# Minibinder mutations against a bacterial multi-ubiquitin domain-containing protein

Target sequence: MTDTEDERREIAELKHDAAELERDIEELEELIDLEEQAKAGQKPKKAKKYRLRIDKEKKVVEVHQMTGTQILALVNKAPDKYLLSMKVHGAGFQPVAPDQVVVFHVDHVERFQTLALDPSEG

Starting binder sequence: GEEEEEEEAARMARRFLEAFANNPQLQEQFRRVVERLQRRGPEEVFADWDPEDAAEFYQFMQLFFQYFAQ

A model of the two together, with the target as the first chain:
Amino acid sequence: MTDTEDERREIAELKHDAAELERDIEELEELIDLEEQAKAGQKPKKAKKYRLRIDKEKKVVEVHQMTGTQILALVNKAPDKYLLSMKVHGAGFQPVAPDQVVVFHVDHVERFQTLALDPSEG
Amino acid sequence: GEEEEEEEAARMARRFLEAFANNPQLQEQFRRVVERLQRRGPEEVFADWDPEDAAEFYQFMQLFFQYFAQ
Repeated sequence: MTDTEDERREIAELKHDAAELERDIEELEELIDLEEQAKAGQKPKKAKKYRLRIDKEKKVVEVHQMTGTQILALVNKAPDKYLLSMKVHGAGFQPVAPDQVVVFHVDHVERFQTLALDPSEG
Repeated sequence: GEEEEEEEAARMARRFLEAFANNPQLQEQFRRVVERLQRRGPEEVFADWDPEDAAEFYQFMQLFFQYFAQ
């Protein structure tokens, strides 16, 4: 007859876990501009949204990571015609492979730049 | 501290160079950039870049040539 006591304990643990999750969600930044965060010397952190600079454009995304191909697609470019690179705080510009995942709350990204690979004629 | 940051920067640079060396798609992209630079010149190729950024990317390209010359 310990089933009721086990059920009460499990329910209490679920309520505790839910309360912690709710506090974590409420503490997330609404929007982080990656360039401003990096130039201010701040460590990458979690947010609901991120503002990326790609060349002269700024794009807001609601995901915490993207591949190089996905980042290029934000500015209507593709990896067969453009090389993506990123400026990492303290390290300068580095290439981003098309299948490489950039994690905005881990990688120290300042901004992205694109570089055309080929002319448009054969 | 500062010692940890310098060691981490070195590890990141090494891992990046190794990933670059083992990524044929990225190597091919770089080959095409080099050919375009030789044909058109840096002013055309980096027209939309700040000069400092272009210089940093050029320095990385020189590491690419040095790395593959071995």

Every structure and effect described here is predicted by a structural model, and although plausible, none has been verified by experiment.

## 1. E28->D/R36->M

Both mutations lie in binder helix 2. E28 has no lasting target contact, while R36 rests on the target's A116 and hydrogen-bonds to its backbone. Seemingly, the candidate's predicted affinity is higher than the starting design's, and it becomes the incumbent.

D28 hydrogen-bonds to the target's S120, and M36 lies against its L117 and D118. The binder's R32 also reaches target S120, and its R40 pairs with target D118. A closer fit to this loop probably explains the gain, though neither mutation can be credited alone.

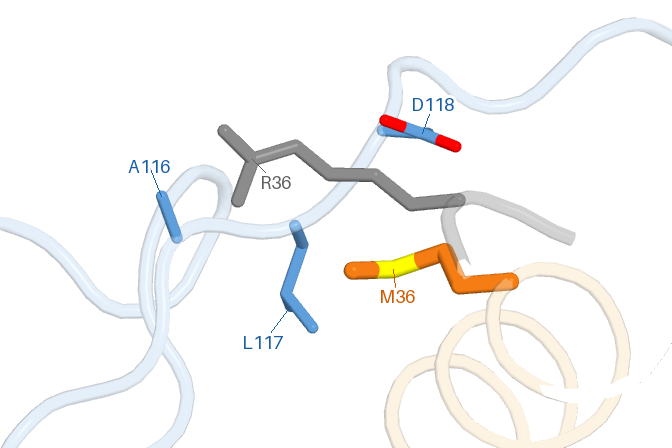
R36->M beside target A116, L117 and D118, with the old side chain gray, the new one orange and target residues blue. Throughout, dashed lines are the polar contacts of just the one model drawn; the discussion ignores those that don't recur across predictions.

## 2. N23->S/R32->K/V45->A

The binder's loop residue N23 hydrogen-bonds to target D99. R32 bonds to target S120 and the backbone of D80 and D118, while V45, in helix 3, covers target L115. Carrying these mutations, the binder is expected to attach less firmly than the incumbent.

K32 keeps only a contact with target L117, and S23 and A45 merely graze the target. Lysine probably cannot reproduce the hydrogen bonding of arginine's branched tip, although the smaller side chains may also contribute.

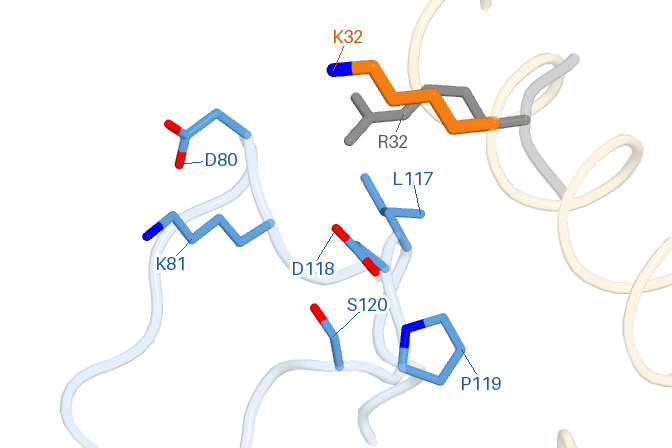
R32->K beside target D80, K81 and L117 to S120.

## 3. R15->K/R32->M/V45->Q

R15, in binder helix 1, has no steady partner. R32 links the target's D80 and D118 loops, and V45 meets its L115. The predicted outcome is a large loss of binding.

No reliable pose emerges, so any explanation is tentative. Methionine cannot donate arginine's hydrogen bonds, and glutamine places a polar group beside a leucine.

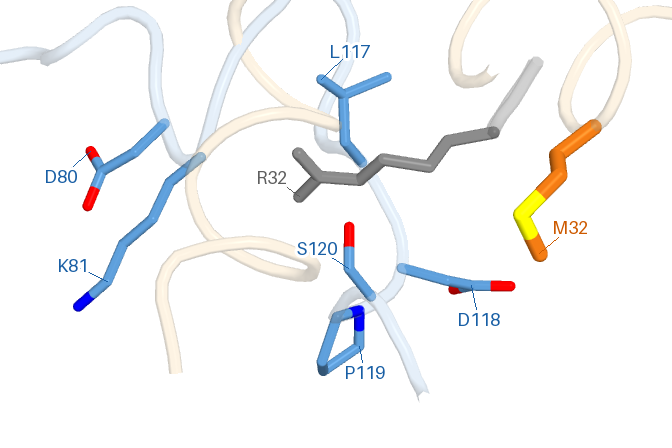
R32->M laid onto the incumbent's pose, near target D80, K81 and L117 to S120.

## 4. F16->L/N23->D/F57->Y

The binder's F16 rests on target P95, and N23 bonds to target D99. F57, in helix 4, covers the target's L83, S85, F93 and P95. The modelled affinity is far lower than the incumbent's.

L16 still touches target P95, but D23 loses its partner, plausibly through repulsion between aspartates. Y57 hydrogen-bonds to target S85 and meets L115 while leaving L83 and P95. Its new bond may be poor compensation for that nonpolar contact.

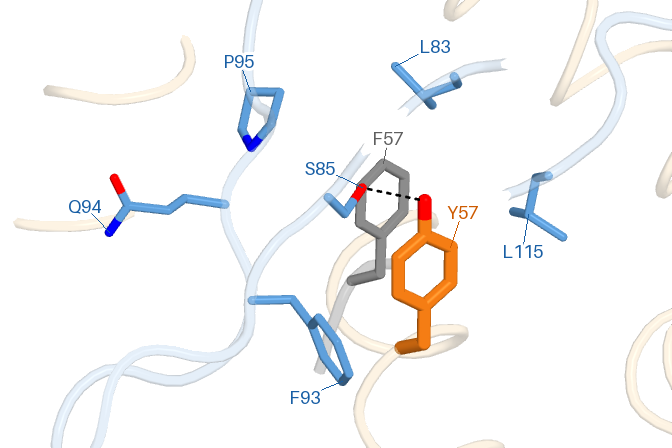
F57->Y among target L83, S85, F93, Q94, P95 and L115.

## 5. R15->K/R32->Q/V45->A

The binder's R15 lacks a stable contact, R32 bonds to the target's D80, D118 and S120, and V45 touches its L115. With these mutations, the binder is predicted to attach less firmly.

K15 remains unengaged, Q32 retains only target L117, and A45 scarcely reaches target L115. The resemblance to candidate 2 suggests a cost at position 32, position 45 or both.

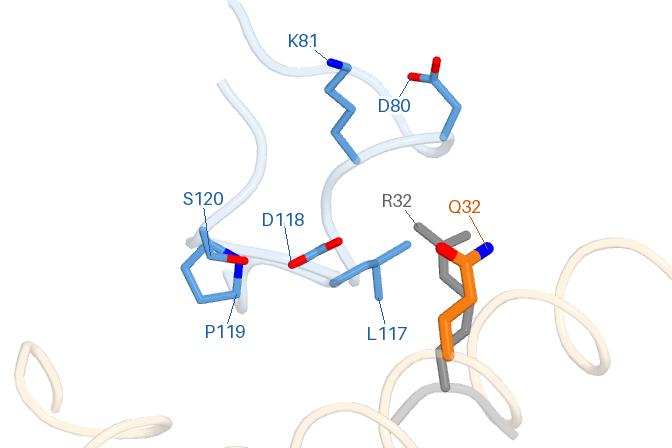
R32->Q beside target D80, K81 and L117 to S120.

## 6. A9->Q/M12->F

In binder helix 1, A9 makes no regular target contact and M12 touches target V88. The computed outcome is no real change in binding, so the incumbent stays.

Q9 hydrogen-bonds to the backbone of target A91, and F12 exchanges target V88 for A91 and Q94. These contacts may simply offset the one surrendered.

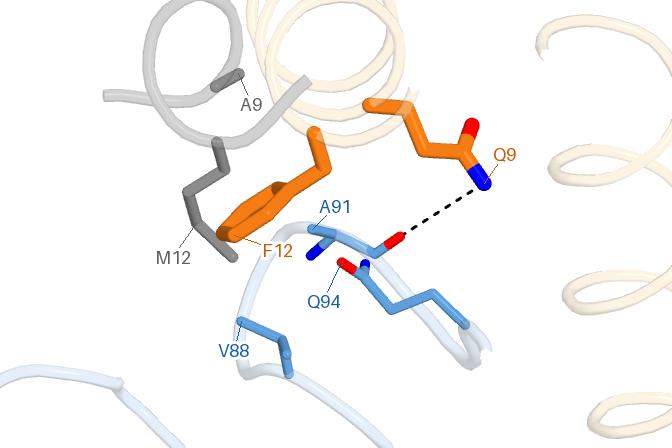
M12->F and A9->Q near target V88, A91 and Q94.

## 7. R40->G/F60->M

The binder's R40, in helix 2, forms a salt bridge with target D118, and F60, in helix 4, lies on target Q94 and P95. The candidate's predicted affinity falls below the incumbent's.

G40 offers no charge, and M60 keeps only target P95, which the binder's F57 now leaves. Losing the salt bridge and a flat ring against proline could each matter, and glycine may also loosen the helix.

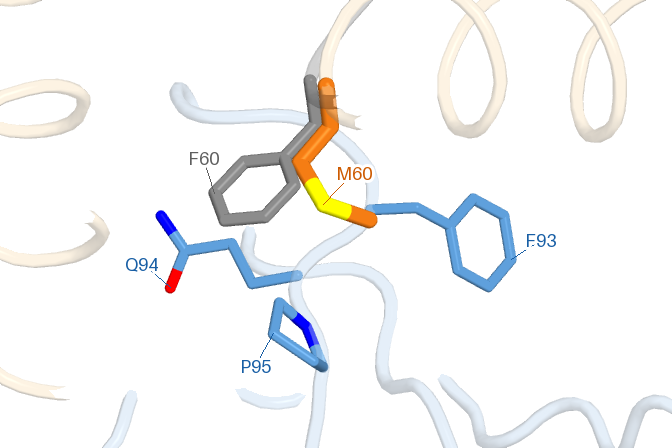
F60->M beside target F93, Q94 and P95.

## 8. A9->Q/L26->F/F64->I

L26, in binder helix 2, touches target A97, whereas A9 and helix 4's F64 have no persistent target contacts. Carrying these mutations, the binder is expected to attach more firmly, and this candidate becomes the incumbent.

F26 spreads across the target's L83, P95, V96, A97 and P98. Q9 only brushes target A91, and I64 stays out of contact. The larger ring filling a nonpolar patch is the likeliest explanation, though it is not tested alone.

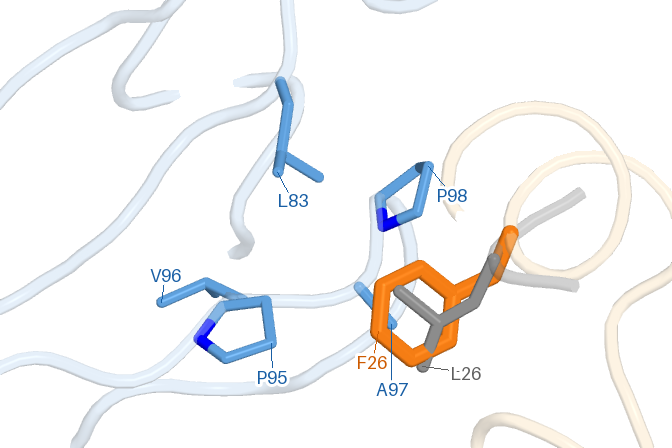
L26->F against target L83 and P95 to P98.

## 9. N23->R/M36->Q

The binder's N23 bonds to target D99, and M36 sits against target L117 and D118. The predicted result is a loss of binding relative to the new incumbent.

R23 forms a salt bridge with target D99, and Q36 bonds to the backbone of target L117. However, the binder's D28 and R32 lose their bonds to target S120 and D118, respectively, and its R15 loses a salt bridge to target D107. The new polar contacts apparently fail to repay these losses.

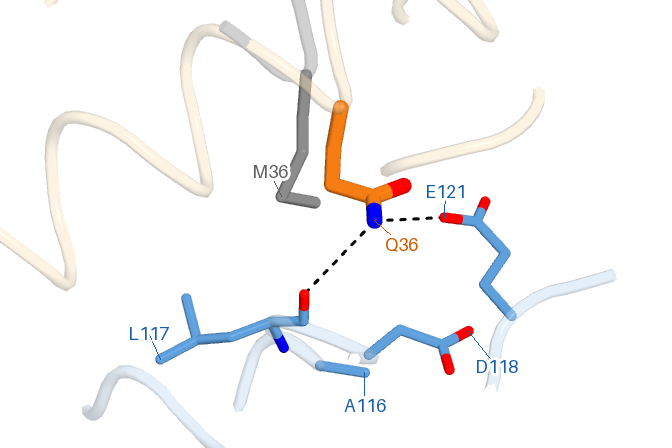
M36->Q beside target A116, L117, D118 and E121.

## 10. Q29->N/R32->K/R39->K

In binder helix 2, Q29 bonds to the backbone of target P79 and Y82, and R32 to that of D80 and D118. R39 pairs with target D118 and E121. The modelled affinity is far lower than the incumbent's.

N29 keeps its bond to target P79 but loses Y82, along with contacts to L83 and P98. K32 loses its backbone bonds, and K39 disengages. Although the charges are preserved, reach and hydrogen-bond geometry seem to matter here.

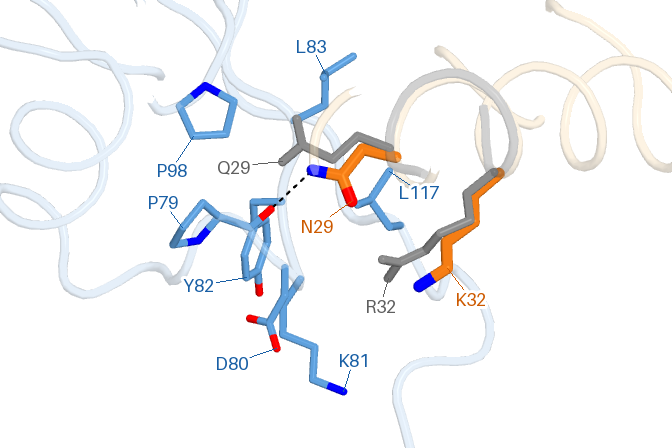
Q29->N and R32->K near target P79 to L83, P98 and L117.

## 11. F26->L/F60->Y

The binder's F26 covers target L83 and P95 to P98, while F60 meets target Q94 and P95. So mutated, the binder is predicted to hold the target less firmly.

L26 touches only target A97, whereas Y60 keeps the old contacts and adds target F93. The reduced coverage at position 26 is the more evident cause.

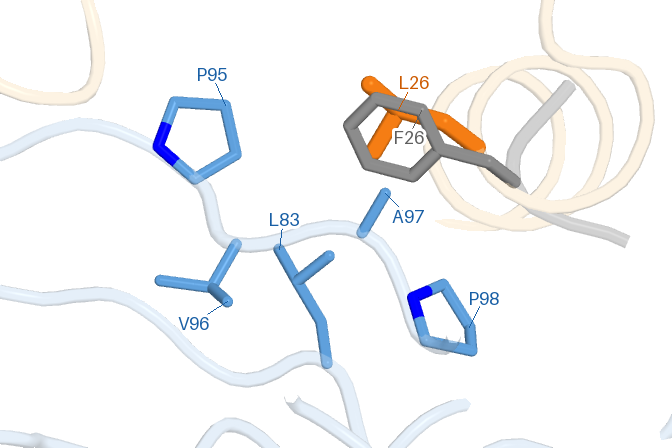
F26->L against target L83 and P95 to P98.

## 12. R32->L/V45->G/D53->L

The binder's R32 bonds to the target backbone at D80 and D118, and V45 covers target L115. D53, in helix 4, touches target F93 and pairs with R111. The computed outcome is a large loss of binding.

The model cannot place this candidate with confidence. The leucines remove hydrogen-bonding and charged groups, and glycine removes a nonpolar side chain, so several contacts probably fail together.

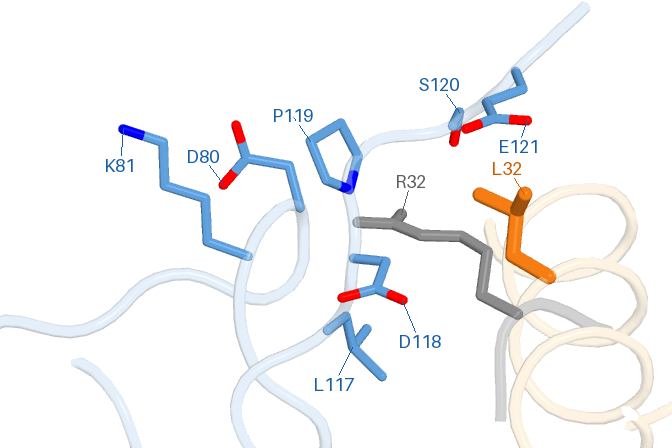
R32->L laid onto the incumbent's pose, near target D80, K81 and L117 to E121.

## 13. R32->Y/F46->L/F57->D

R32 ties the binder to target D80 and D118. F46, in helix 3, touches target L115, and F57 covers target L83, S85, F93 and P95. The predicted affinity is far below the incumbent's.

No dependable pose is found. Aspartate would bury a charge against a largely nonpolar surface, a likely penalty, but the other mutations may share responsibility.

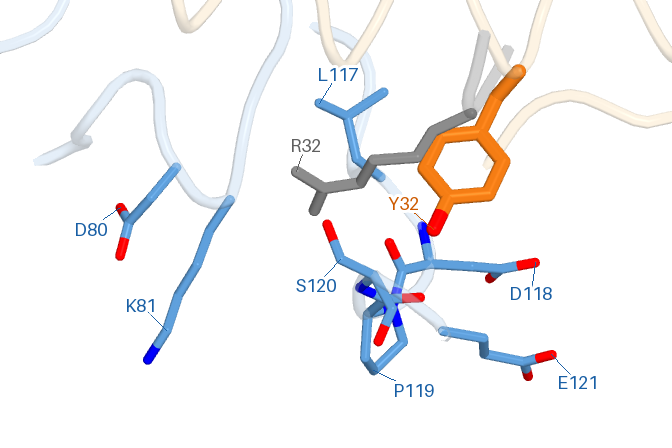
R32->Y laid onto the incumbent's pose, near target D80, K81 and L117 to E121.

## 14. R40->K/E56->I

The binder's R40 pairs with target D118, while E56, in helix 4, pairs with target K87 and touches G92. Carrying both mutations, the binder is expected to attach less firmly.

K40 preserves its salt bridge, but I56 retains only target G92, and the binder's R39 loses target E121. Weaker charge pairing is a plausible cause.

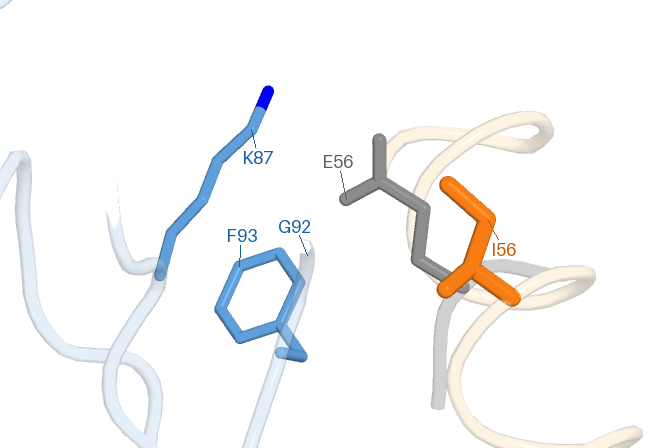
E56->I beside target K87, G92 and F93.

## 15. F16->V/R32->Y/W49->Q

The binder's F16 rests on target P95, and R32 bonds to target D80 and D118. Its loop residue W49 lies on target F93 and Q113 and bonds to the backbone of T114. The modelled outcome is a large loss of binding.

V16 hardly reaches target P95, and Y32 touches target L117 and P119 without the backbone bonds. Q49 keeps the bond to target T114 but loses F93. Reduced aromatic coverage probably compounds the loss of arginine.

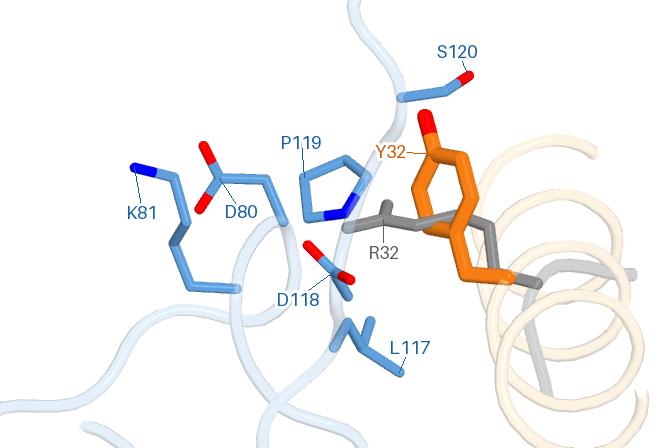
R32->Y beside target D80, K81 and L117 to S120.

## 16. D28->E/R40->T/F46->Y

The binder's D28 bonds to target S120, R40 pairs with target D118, and F46 touches target L115. The candidate's computed affinity is far lower than the incumbent's.

Y46 still meets target L115, but E28 and T40 disengage. The binder's R32 and R39 also lose bonds to target D118 and E121, respectively, suggesting that the contacts along this loop support one another.

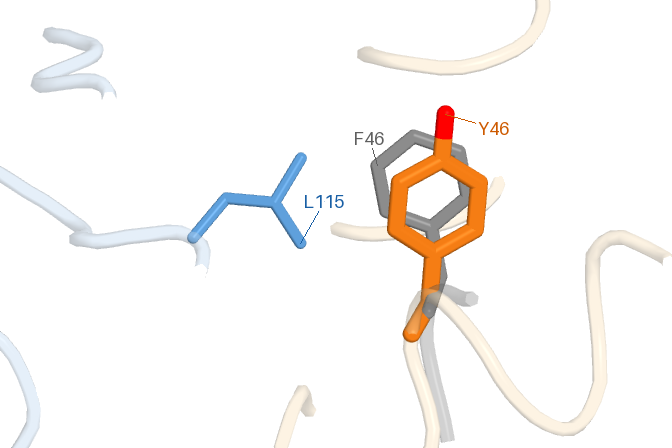
F46->Y beside target L115.

## 17. F16->Y/D28->G/E56->Y

The binder's F16 touches target P95, D28 bonds to target S120, and E56 pairs with target K87. With these mutations, the binder is predicted to attach much less firmly.

Y16 adds a bond to the backbone of target P95, and Y56 lies along target A91 to F93. G28 loses its bond, and the binder's D53 takes over target K87. The contacts alone do not explain so large a drop, though glycine may destabilize helix 2.

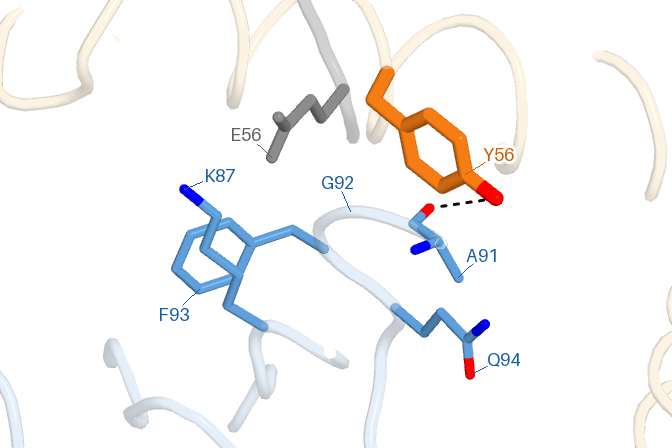
E56->Y near target K87 and A91 to Q94.

## 18. Q9->L/F26->L

The binder's Q9 just grazes target A91, while F26 spans target L83 and P95 to P98. The expected outcome is a loss of binding.

L9 has no steady contact, and L26 again keeps only target A97. Together with candidate 11, this supports the inference that the patch suits an aromatic ring.

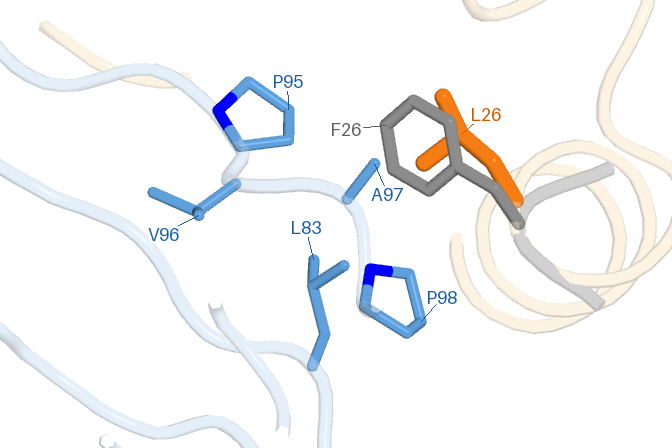
F26->L beside target L83 and P95 to P98.

## The resulting design

Candidate 8 is the best overall, carrying A9->Q/L26->F/E28->D/R36->M/F64->I relative to the start. Its predicted binding is far stronger than the starting design's, and its interface is modelled with confidence.

Final binder sequence: GEEEEEEEQARMARRFLEAFANNPQFQDQFRRVVEMLQRRGPEEVFADWDPEDAAEFYQFMQLIFQYFAQ

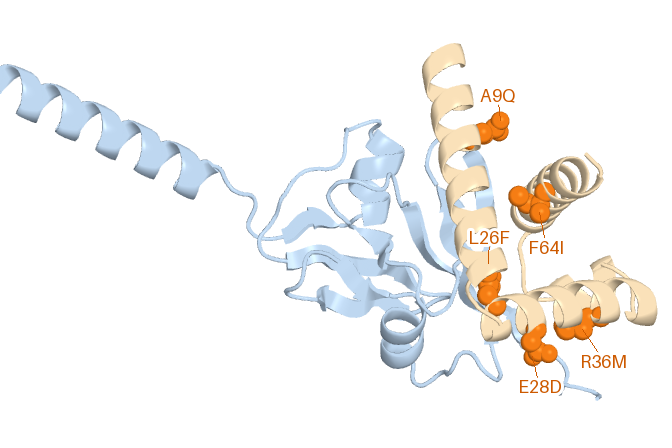
The final complex, with the target pale blue, the binder pale orange and side chains that differ from the start shown as orange spheres.

## What the target wants from a binder

The predictions favor broad nonpolar coverage of the target's strands and adjoining loop. Binder F26 covers target L83 and P95 to P98, with F16, F57 and F60 also gathered around target P95. Binder W49 lies on target F93, and V33, V45 and F46 surround target L115.

Around this center, they favor polar side chains with suitable reach. Binder Q29 and R32 bond to exposed target backbone, D28 to target S120 and N23 to target D99, while M36 rests on target L117. Binder R39 and R40 complement the acidic loop at target D118 and E121, and binder D53 and E56 meet target R111 and K87.

The predictions discourage replacing R32, shrinking the aromatic side chains, burying charge at position 57, placing an acid beside target D99 and introducing glycine into the helices. Because every candidate combines mutations, these individual preferences remain inferences. Even an added hydrogen bond or salt bridge often accompanies weaker predicted binding when established contacts are lost.